# Nanobody mutations against a CipC-like antibiotic response protein

Target, a CipC-like antibiotic response protein: MGHDQSKQAHEAIYGDQPPHESSWTHELIGGAAGFAAMKAYEDHVRSTGQQVSHPLMKEMLAGFAAAEVDKLFETKGLDFLDREEAKRQAVQQAHAIAEEKYGPGGTFNG

Starting nanobody (VHH): DVQLQESGGGLVQAGGSLRLSCAASGSISSGERHGWWRQAPGKEREFVARINPRGEKLLADSVKGRFTISIDSAENTLALQMNRLKPEDTAVYYCFAFGEKPYWGQGTQVTVSS

This is the structural model for those sequences.
């Protein structure tokens, strides 16, 4: 899923009228949480001024993505879905968005 | 906020061993990514090892077979056993824990003399 598609997934879930939770999929959650993770990473770098290497960026994106999935599962009726699978997809999606946006081996510089 | 405090650093001869410990002021069981990074003078901070709550481990290629990472949930601590140390392992070692955001320790110096 690309940057624009992940942004759309994020807007769908966090917008004013999200789809009924029974229709949510691991891919929808992965896209939305992945985009949220990229934004949280950028906000963190911006607020701290931290210079972040590419390997550290990938670890931070994975952390933010997993945290966002946990938040969704704690606040939504998603027991029919696999939380760990949603985390795996969110991490994959966050990494894919970052590669698209910053290029291979690139990072966000603030 | 979570506070992390490293201990166990010091000076050791090549071939020796050290055990680093990281104590956390808050629970570290809620995060998925806890571990160690290191920074040598004039270099970027680099990954050493991580562990998740299920005990799955990842170590950097440069330390595989020499370093072991472990977590003690009851003591709320993270440990790095470093064996067969080499001069290139000389660095400040940082504990890293990811809760809602990343947290870092202040670092502990490891110096390996040839």
């Amino acid at each position: 899923m690309g940057h624009d598609q992940s942004k759309q997934a994020h807007e769908a879930i966090y917008g004013d009228q999200p789809p009924h939770e029974s229709s949510w999929t691991h891919e929808l959650i992965g896209g939305a949480a992945g985009f949220a993770a990229m934004k949280a990473y950028e906000d963190h770098v911006r607020s701290t001024g931290q210079q972040v290497s590419h390997p550290l960026m990938k670890e931070m994106l994975a952390g933010f993505a997993a945290a966002e999935v946990d938040k969704l599962f704690e606040t939504k009726g998603l027991d029919f879905l696999d939380r760990e699978e949603a985390k795996r997809q969110a991490v994959q999606q966050a990494h894919a968005i970052a590669e698209e946006k910053y290029g291979p081996g690139g990072t966000f510089n603030g | 906020d979570v506070q992390l405090q490293e201990s166990g650093g010091g000076l050791v001869q090549a071939g020796g061993s050290l055990r680093l410990s990281c104590a956390a002021s808050g629970s570290i069981s809620s995060g998925e990514r806890h571990g160690w990074w290191r920074q040598a003078p004039g270099k970027e901070r680099e990954f050493v090892a991580r562990i998740n709550p299920r005990g799955e481990k990842l170590l950097a290629d440069s330390v595989k077979g020499r370093f072991t990472i472990s977590i003690d949930s009851a003591e709320n601590t993270l440990a790095l056993q470093m064996n067969r140390l080499k001069p290139e392992d000389t660095a400040v070692y940082y504990c890293f824990a990811f809760g809602e955001k990343p947290y870092w320790g202040q670092g502990t110096q490891v110096t390996v003399s040839s």

The site was mostly helical. Target P55, L56, M60, G63 and F64 formed a nonpolar surface, with H44 and the charged E59, D70, E84 and K87 around it. The nanobody covered that surface with CDR3 and framework W37 and W104, while CDR1 and CDR2 supplied salt bridges.

All structures and binding effects here are computed predictions, not measurements. Numbering is sequential along each chain and follows no antibody scheme. Each mutant was compared with the parent sequence, meaning the best design at that point.

## N52K+F98L

When N52K+F98L was introduced into the parent sequence, predicted binding declined sharply. Binder N52 in CDR2 had no steady target contact, whereas F98 in CDR3 lay against target M60, G63 and F64. The mutant could not be placed reliably, so its contacts were unknown. Leucine may have covered this patch less well than a flat aromatic ring, though the added lysine could also have contributed.

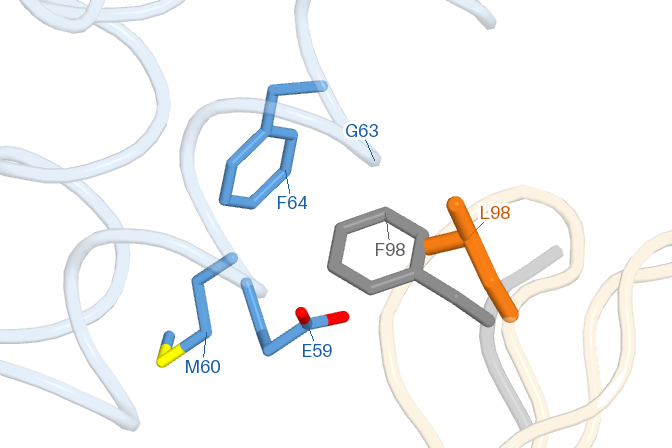
F98L laid onto the parent's pose, with the old side chain gray, the new one orange, and target E59, M60, G63 and F64 blue. In every panel, a dashed line is a polar contact in that particular model; the description keeps to bonds found in a majority of the models.

## N52Y+P102I

The N52Y+P102I mutant was built from the same parent and was predicted to be much the weaker binder. Binder P102 in CDR3 had rested against target H44 and F64, and no dependable complex emerged for the mutant. Isoleucine is nonpolar but lacks the ring with which proline restrains a loop. That loss was a plausible cause, although the two mutations were not separated.

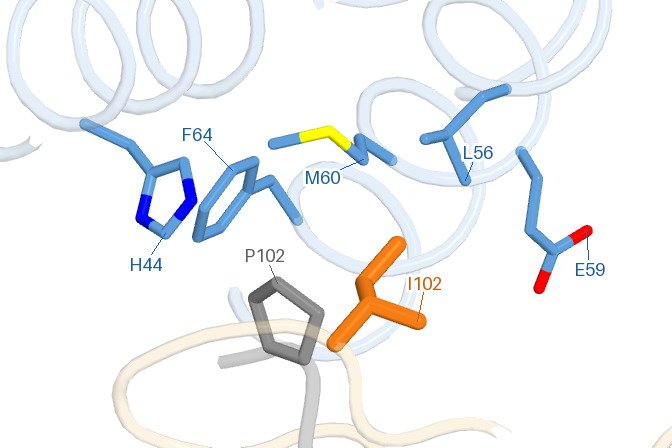
P102I beside target H44, M60 and F64.

## R33K+G99D

The R33K+G99D mutant was expected to bind far worse. In the parent, CDR1 residue R33 formed a salt bridge with target E59 and touched A62, while CDR3 residue G99 only grazed target A67. The mutant's position was uncertain. A shorter cation at 33, a new acid near a nonpolar surface, or both could have been responsible.

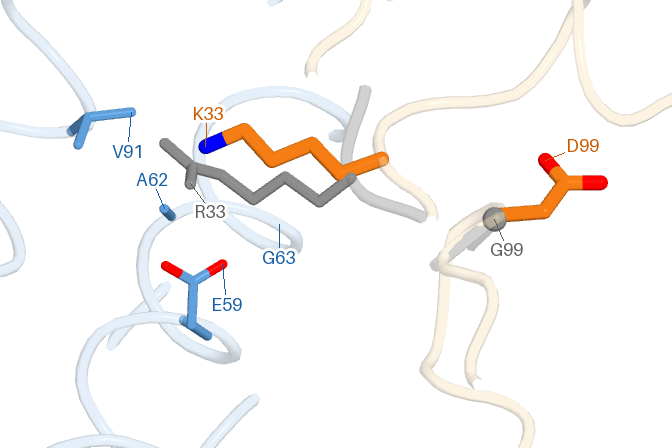
R33K+G99D overlaid on the parent's pose, with target E59, A62, G63 and V91.

## R50N+F98W

With R50N+F98W in the parent sequence, modelled binding fell steeply. Binder R50 in CDR2 had lain against target E59 and paired with its charge, which a short, neutral asparagine cannot do. Tryptophan kept binder position 98 aromatic but may have been too bulky over target G63. Without a reliable pose, neither explanation could be checked.

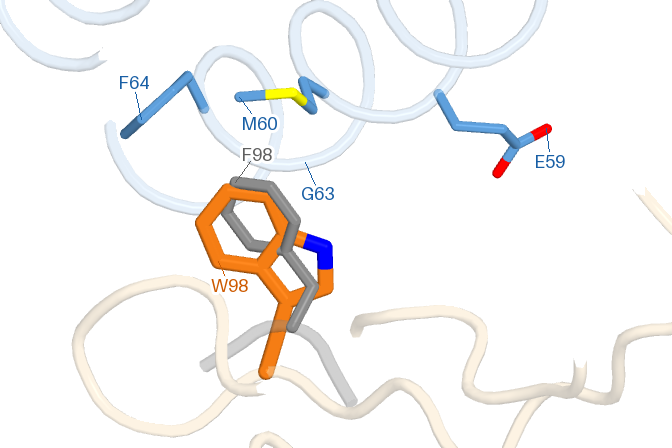
F98W superimposed on the parent's pose near target E59, M60, G63 and F64.

## P102R

Built from the unchanged parent, P102R was by far the weaker binder in the prediction. It replaced the compact proline beside target H44 and F64 with a long, charged side chain, and no clear binding mode remained. This single mutation suggested that the position needed proline's shape, its backbone restraint, or both.

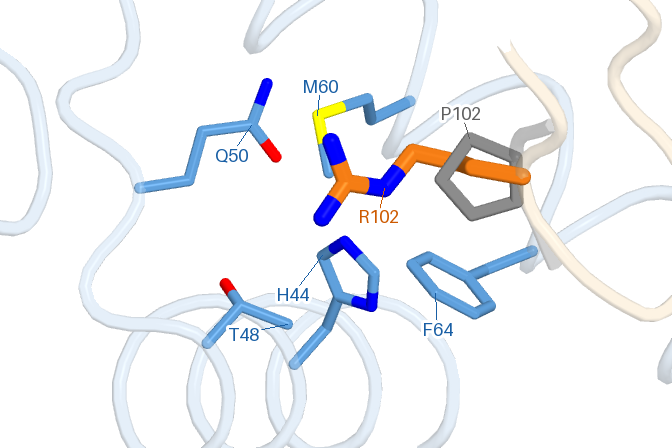
P102R laid onto the parent's pose among target H44, Q50, M60 and F64.

## G99I

The G99I mutant was predicted to bind the target far better. Isoleucine, like the glycine before it, only brushed target A67, so the local contacts did not explain the gain. Elsewhere in CDR3, binder F96 acquired a contact with target L56. A branched residue allows fewer backbone conformations than glycine and may have steadied the loop in a useful shape. G99I was carried forward into the parent sequence.

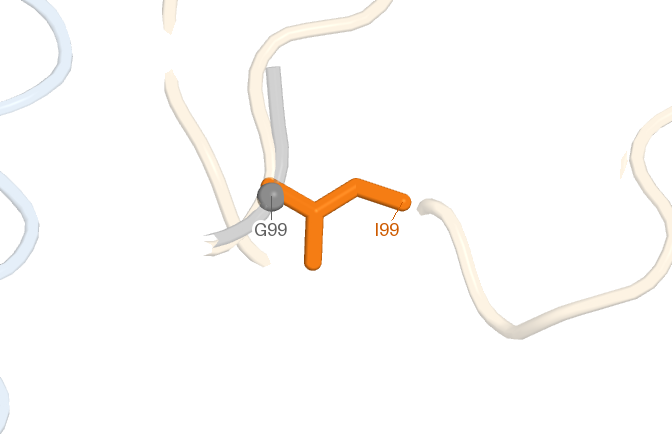
G99I, with no target residue near enough to be drawn.

## F98L+P102Q

When F98L+P102Q was introduced into the G99I parent, predicted binding dropped heavily. Both original binder residues had touched target F64, and the mutant had no trustworthy placement. Removing an aromatic ring and adding a polar amide probably spoiled the fit to this nonpolar patch, but each mutation's share was unknown.

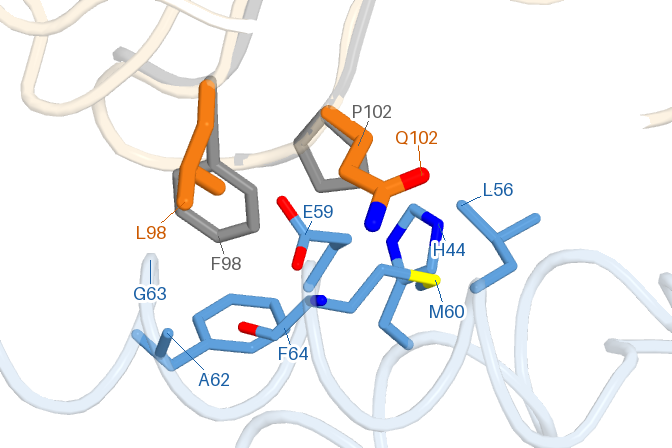
F98L+P102Q overlaid on the parent's pose, with target H44, M60, G63 and F64.

## E32Q+N52Y

The E32Q+N52Y mutant, built from the G99I parent, was predicted to be the stronger binder. Binder E32 in CDR1 had touched target A66 and formed a salt bridge with K87, but it also sat near the like charges of D70 and E84. Q32 hydrogen-bonded to target D70 and K87 and nestled against G63, A66 and A67. The neutral amide plausibly relieved repulsion while pairing with both an acid and a base.

Binder Y52, like N52, made no steady contact. Elsewhere, binder F96 gained a contact with target E59, and binder R54 was no longer close to the like charge of target K87. Binder R33 lost its packing against target A62, as did R50 against target E59, though both salt bridges survived. The contacts pointed toward E32Q, but no mutant isolated it. Both mutations joined G99I in the parent sequence.

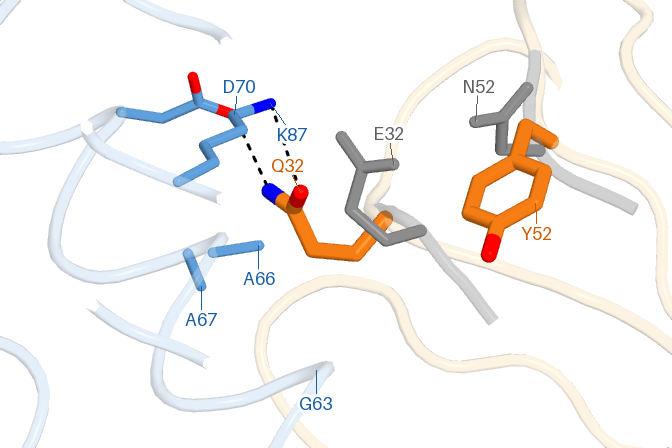
E32Q+N52Y with target G63, A66, A67, D70 and K87.

## R33L+P102L

The R33L+P102L mutant was expected to bind far worse than this new parent. Leucine could not reproduce the salt bridge from binder R33 to target E59. The second leucine replaced a proline that now touched target M60 as well as H44 and F64. Either loss might have explained why no convincing complex was found.

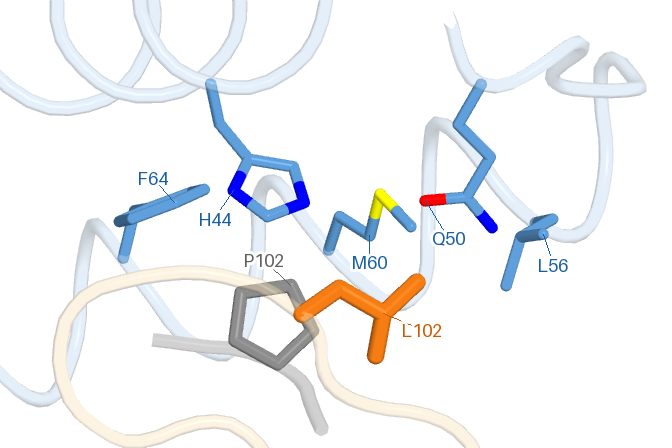
P102L laid onto the parent's pose near target H44, L56, M60 and F64.

## F98L+P102F

On adding F98L+P102F to the parent sequence, computed binding declined greatly. The pair removed a CDR3 aromatic ring beside target M60 and F64 and supplied one at another position facing the same residues. The new contacts could not be established, but the added ring evidently did not compensate.

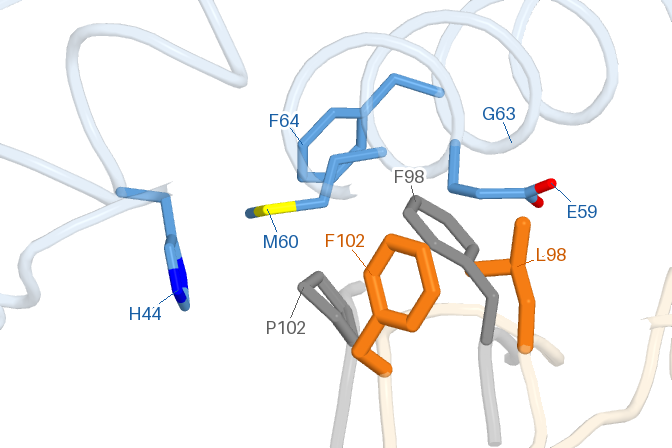
F98L+P102F beside target H44, M60, G63 and F64.

## F98V

F98V was made alone in the parent sequence and gave a much weaker predicted binder. Target G63 has no side chain, leaving room on the helix for a broad ring to lie between M60 and F64. The mutant's pose was unresolved, but valine was probably too short to span that surface.

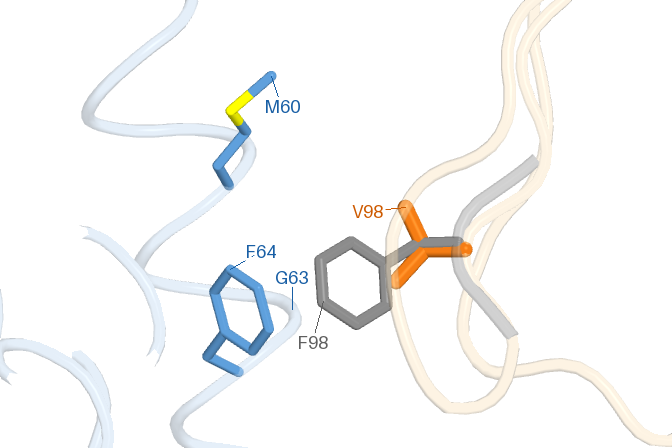
F98V superimposed on the parent's pose, with target M60, G63 and F64.

## R33K

The R33K mutant bound far worse, according to the prediction. Binder R33 had both packed against target E59 and formed a salt bridge with it. Lysine preserved the charge, yet no reliable pose remained. Arginine's longer reach and flat guanidinium group, which can donate several hydrogen bonds, therefore seemed to matter.

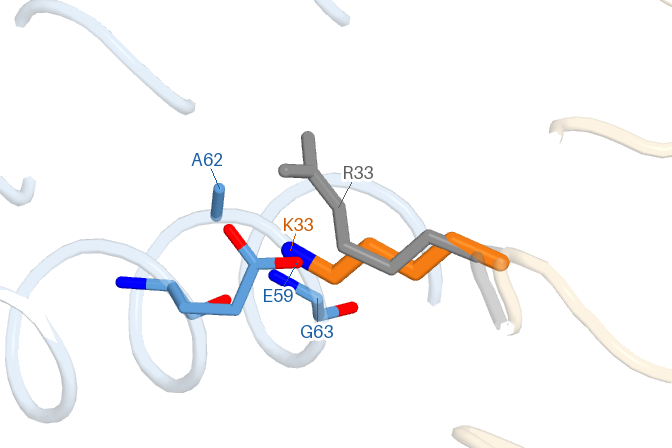
R33K overlaid on the parent's pose near target E59, A62 and G63.

## R50A

When R50A was introduced into the parent sequence, predicted binding fell sharply. Alanine removed the CDR2 salt bridge to target E59, and the nanobody could no longer be positioned with confidence. Binder R33 was still present, which suggested that one arginine at this glutamate was not enough.

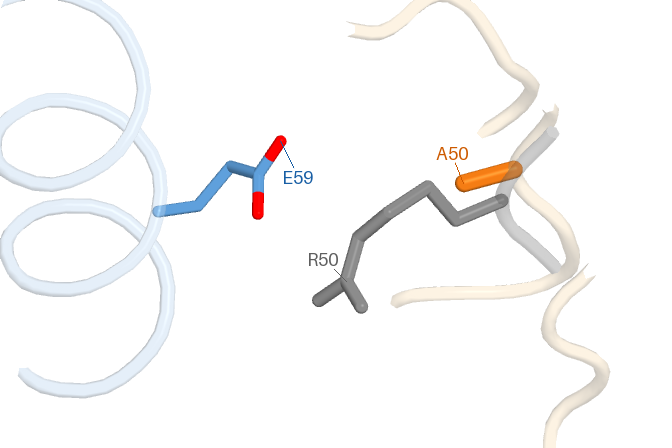
R50A beside target E59.

## P102R in the G99I+E32Q+N52Y parent

P102R was rebuilt from the updated parent and was again predicted to be much the weaker binder. Proline had fitted against target H44, M60 and F64, whereas arginine gave no settled arrangement. The gains elsewhere apparently had not made this position tolerant of a large cation.

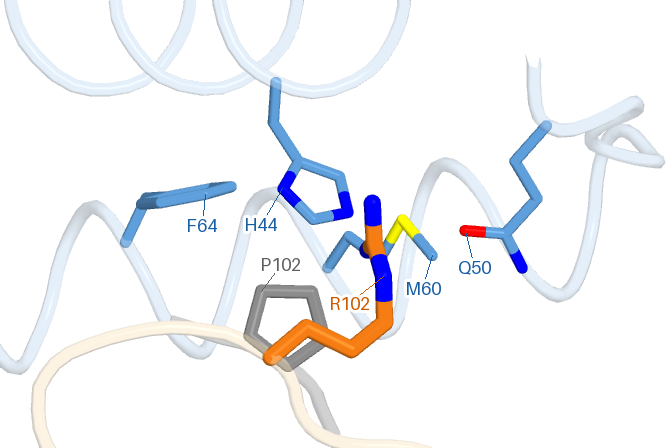
P102R laid onto the parent's pose, with target H44, Q50, M60 and F64.

## P102T

The P102T mutant was expected to bind far more weakly. Threonine is close to proline in size, yet it yielded no dependable fit against target H44, M60 and F64. Excess bulk or charge thus seemed insufficient to explain this position's sensitivity. Loss of the rigid ring fitted every substitution tried there.

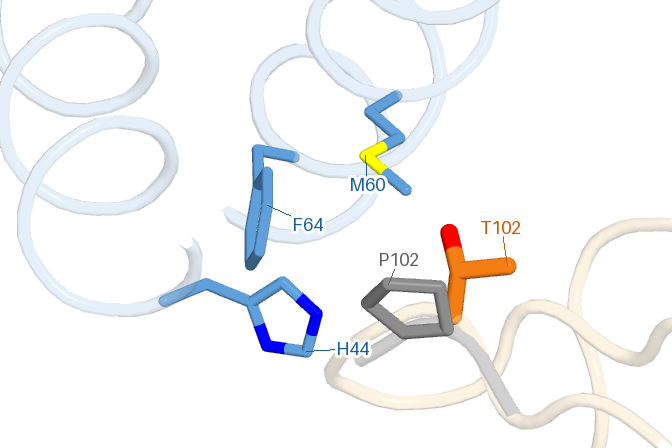
P102T superimposed on the parent's pose beside target H44, M60 and F64.

## F98L

With F98L alone in the parent sequence, modelled binding declined steeply. Leucine is larger than valine and still hydrophobic, but it too left the pose uncertain. The patch at target M60, G63 and F64 appeared to need phenylalanine's flat face. This mutation could have sufficed to weaken the earlier pairs containing it, although that did not clear its partners.

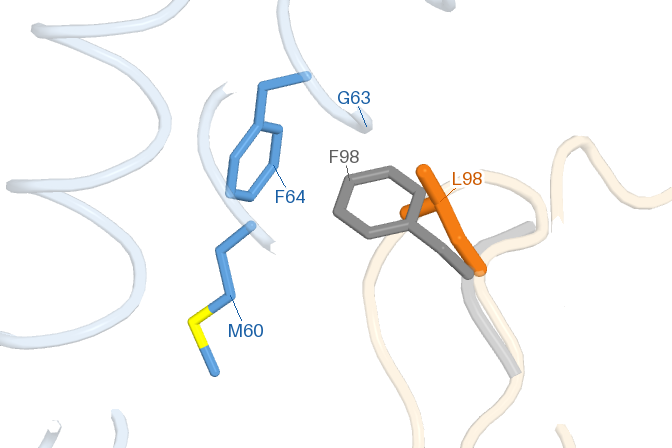
F98L overlaid on the parent's pose at target M60, G63 and F64.

## R50N+R54K

The R50N+R54K mutant, built from the same parent, was a far weaker predicted binder. Both CDR2 arginines had formed salt bridges, R50 with target E59 and R54 with target E84. No new contacts could be assigned. Given R50A, losing R50 was a likely cause, and the effect of R54K remained unknown.

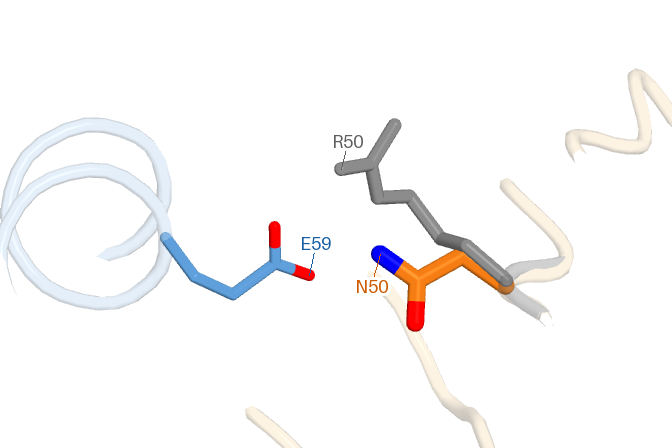
R50N laid onto the parent's pose near target E59.

## R54F+F98Y

The R54F+F98Y mutant was predicted to bind much worse. R54F removed the charge that had paired with target E84, while F98Y added a hydroxyl to the ring lying on target M60, G63 and F64. Burying an unpaired hydroxyl can be costly, but with two mutations and no reliable pose, the cause stayed open.

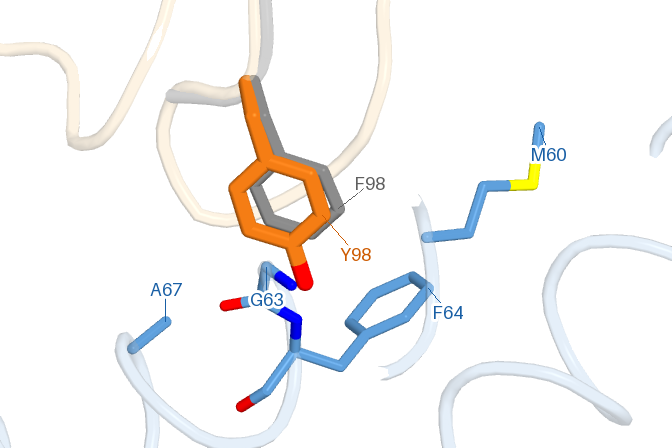
F98Y superimposed on the parent's pose, with target M60, G63, F64 and A67.

## Final sequence and target preferences

The best design carried E32Q+N52Y+G99I. It had a confidently modelled interface and was predicted to bind far better than the starting nanobody.

Final nanobody: DVQLQESGGGLVQAGGSLRLSCAASGSISSGQRHGWWRQAPGKEREFVARIYPRGEKLLADSVKGRFTISIDSAENTLALQMNRLKPEDTAVYYCFAFIEKPYWGQGTQVTVSS

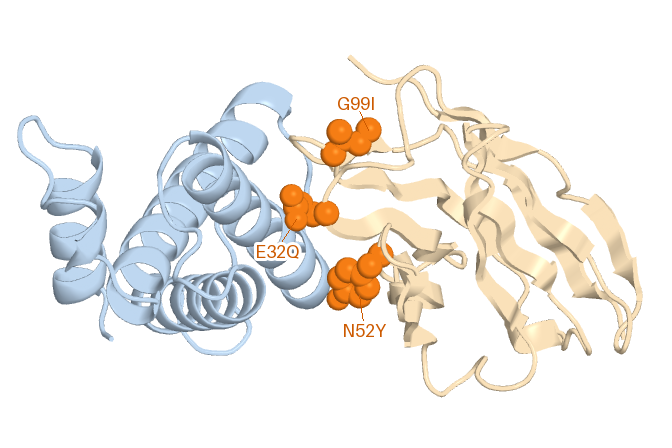
The whole final complex, with the target pale blue, the binder pale orange and the side chains changed from the start as orange spheres.

On the nonpolar surface, the predictions favored phenylalanine at binder position 98 over target M60, G63 and F64, and proline at 102 against target H44, M60 and F64. Binder W37, F96, K101 and W104 added packing but were never varied. Isoleucine was favored over glycine at 99, possibly through loop shape.

Around that surface, they favored arginines at both binder positions 33 and 50 for target E59. A neutral amide at 32 appeared to suit the mixed charges of target D70 and K87, though it was tested only alongside Y52. Binder R54 paired with target E84, but its importance was not isolated.

The predictions argued against smaller aliphatic residues at binder position 98, replacing the proline at 102, and giving up either arginine at target E59, even for lysine at binder position 33.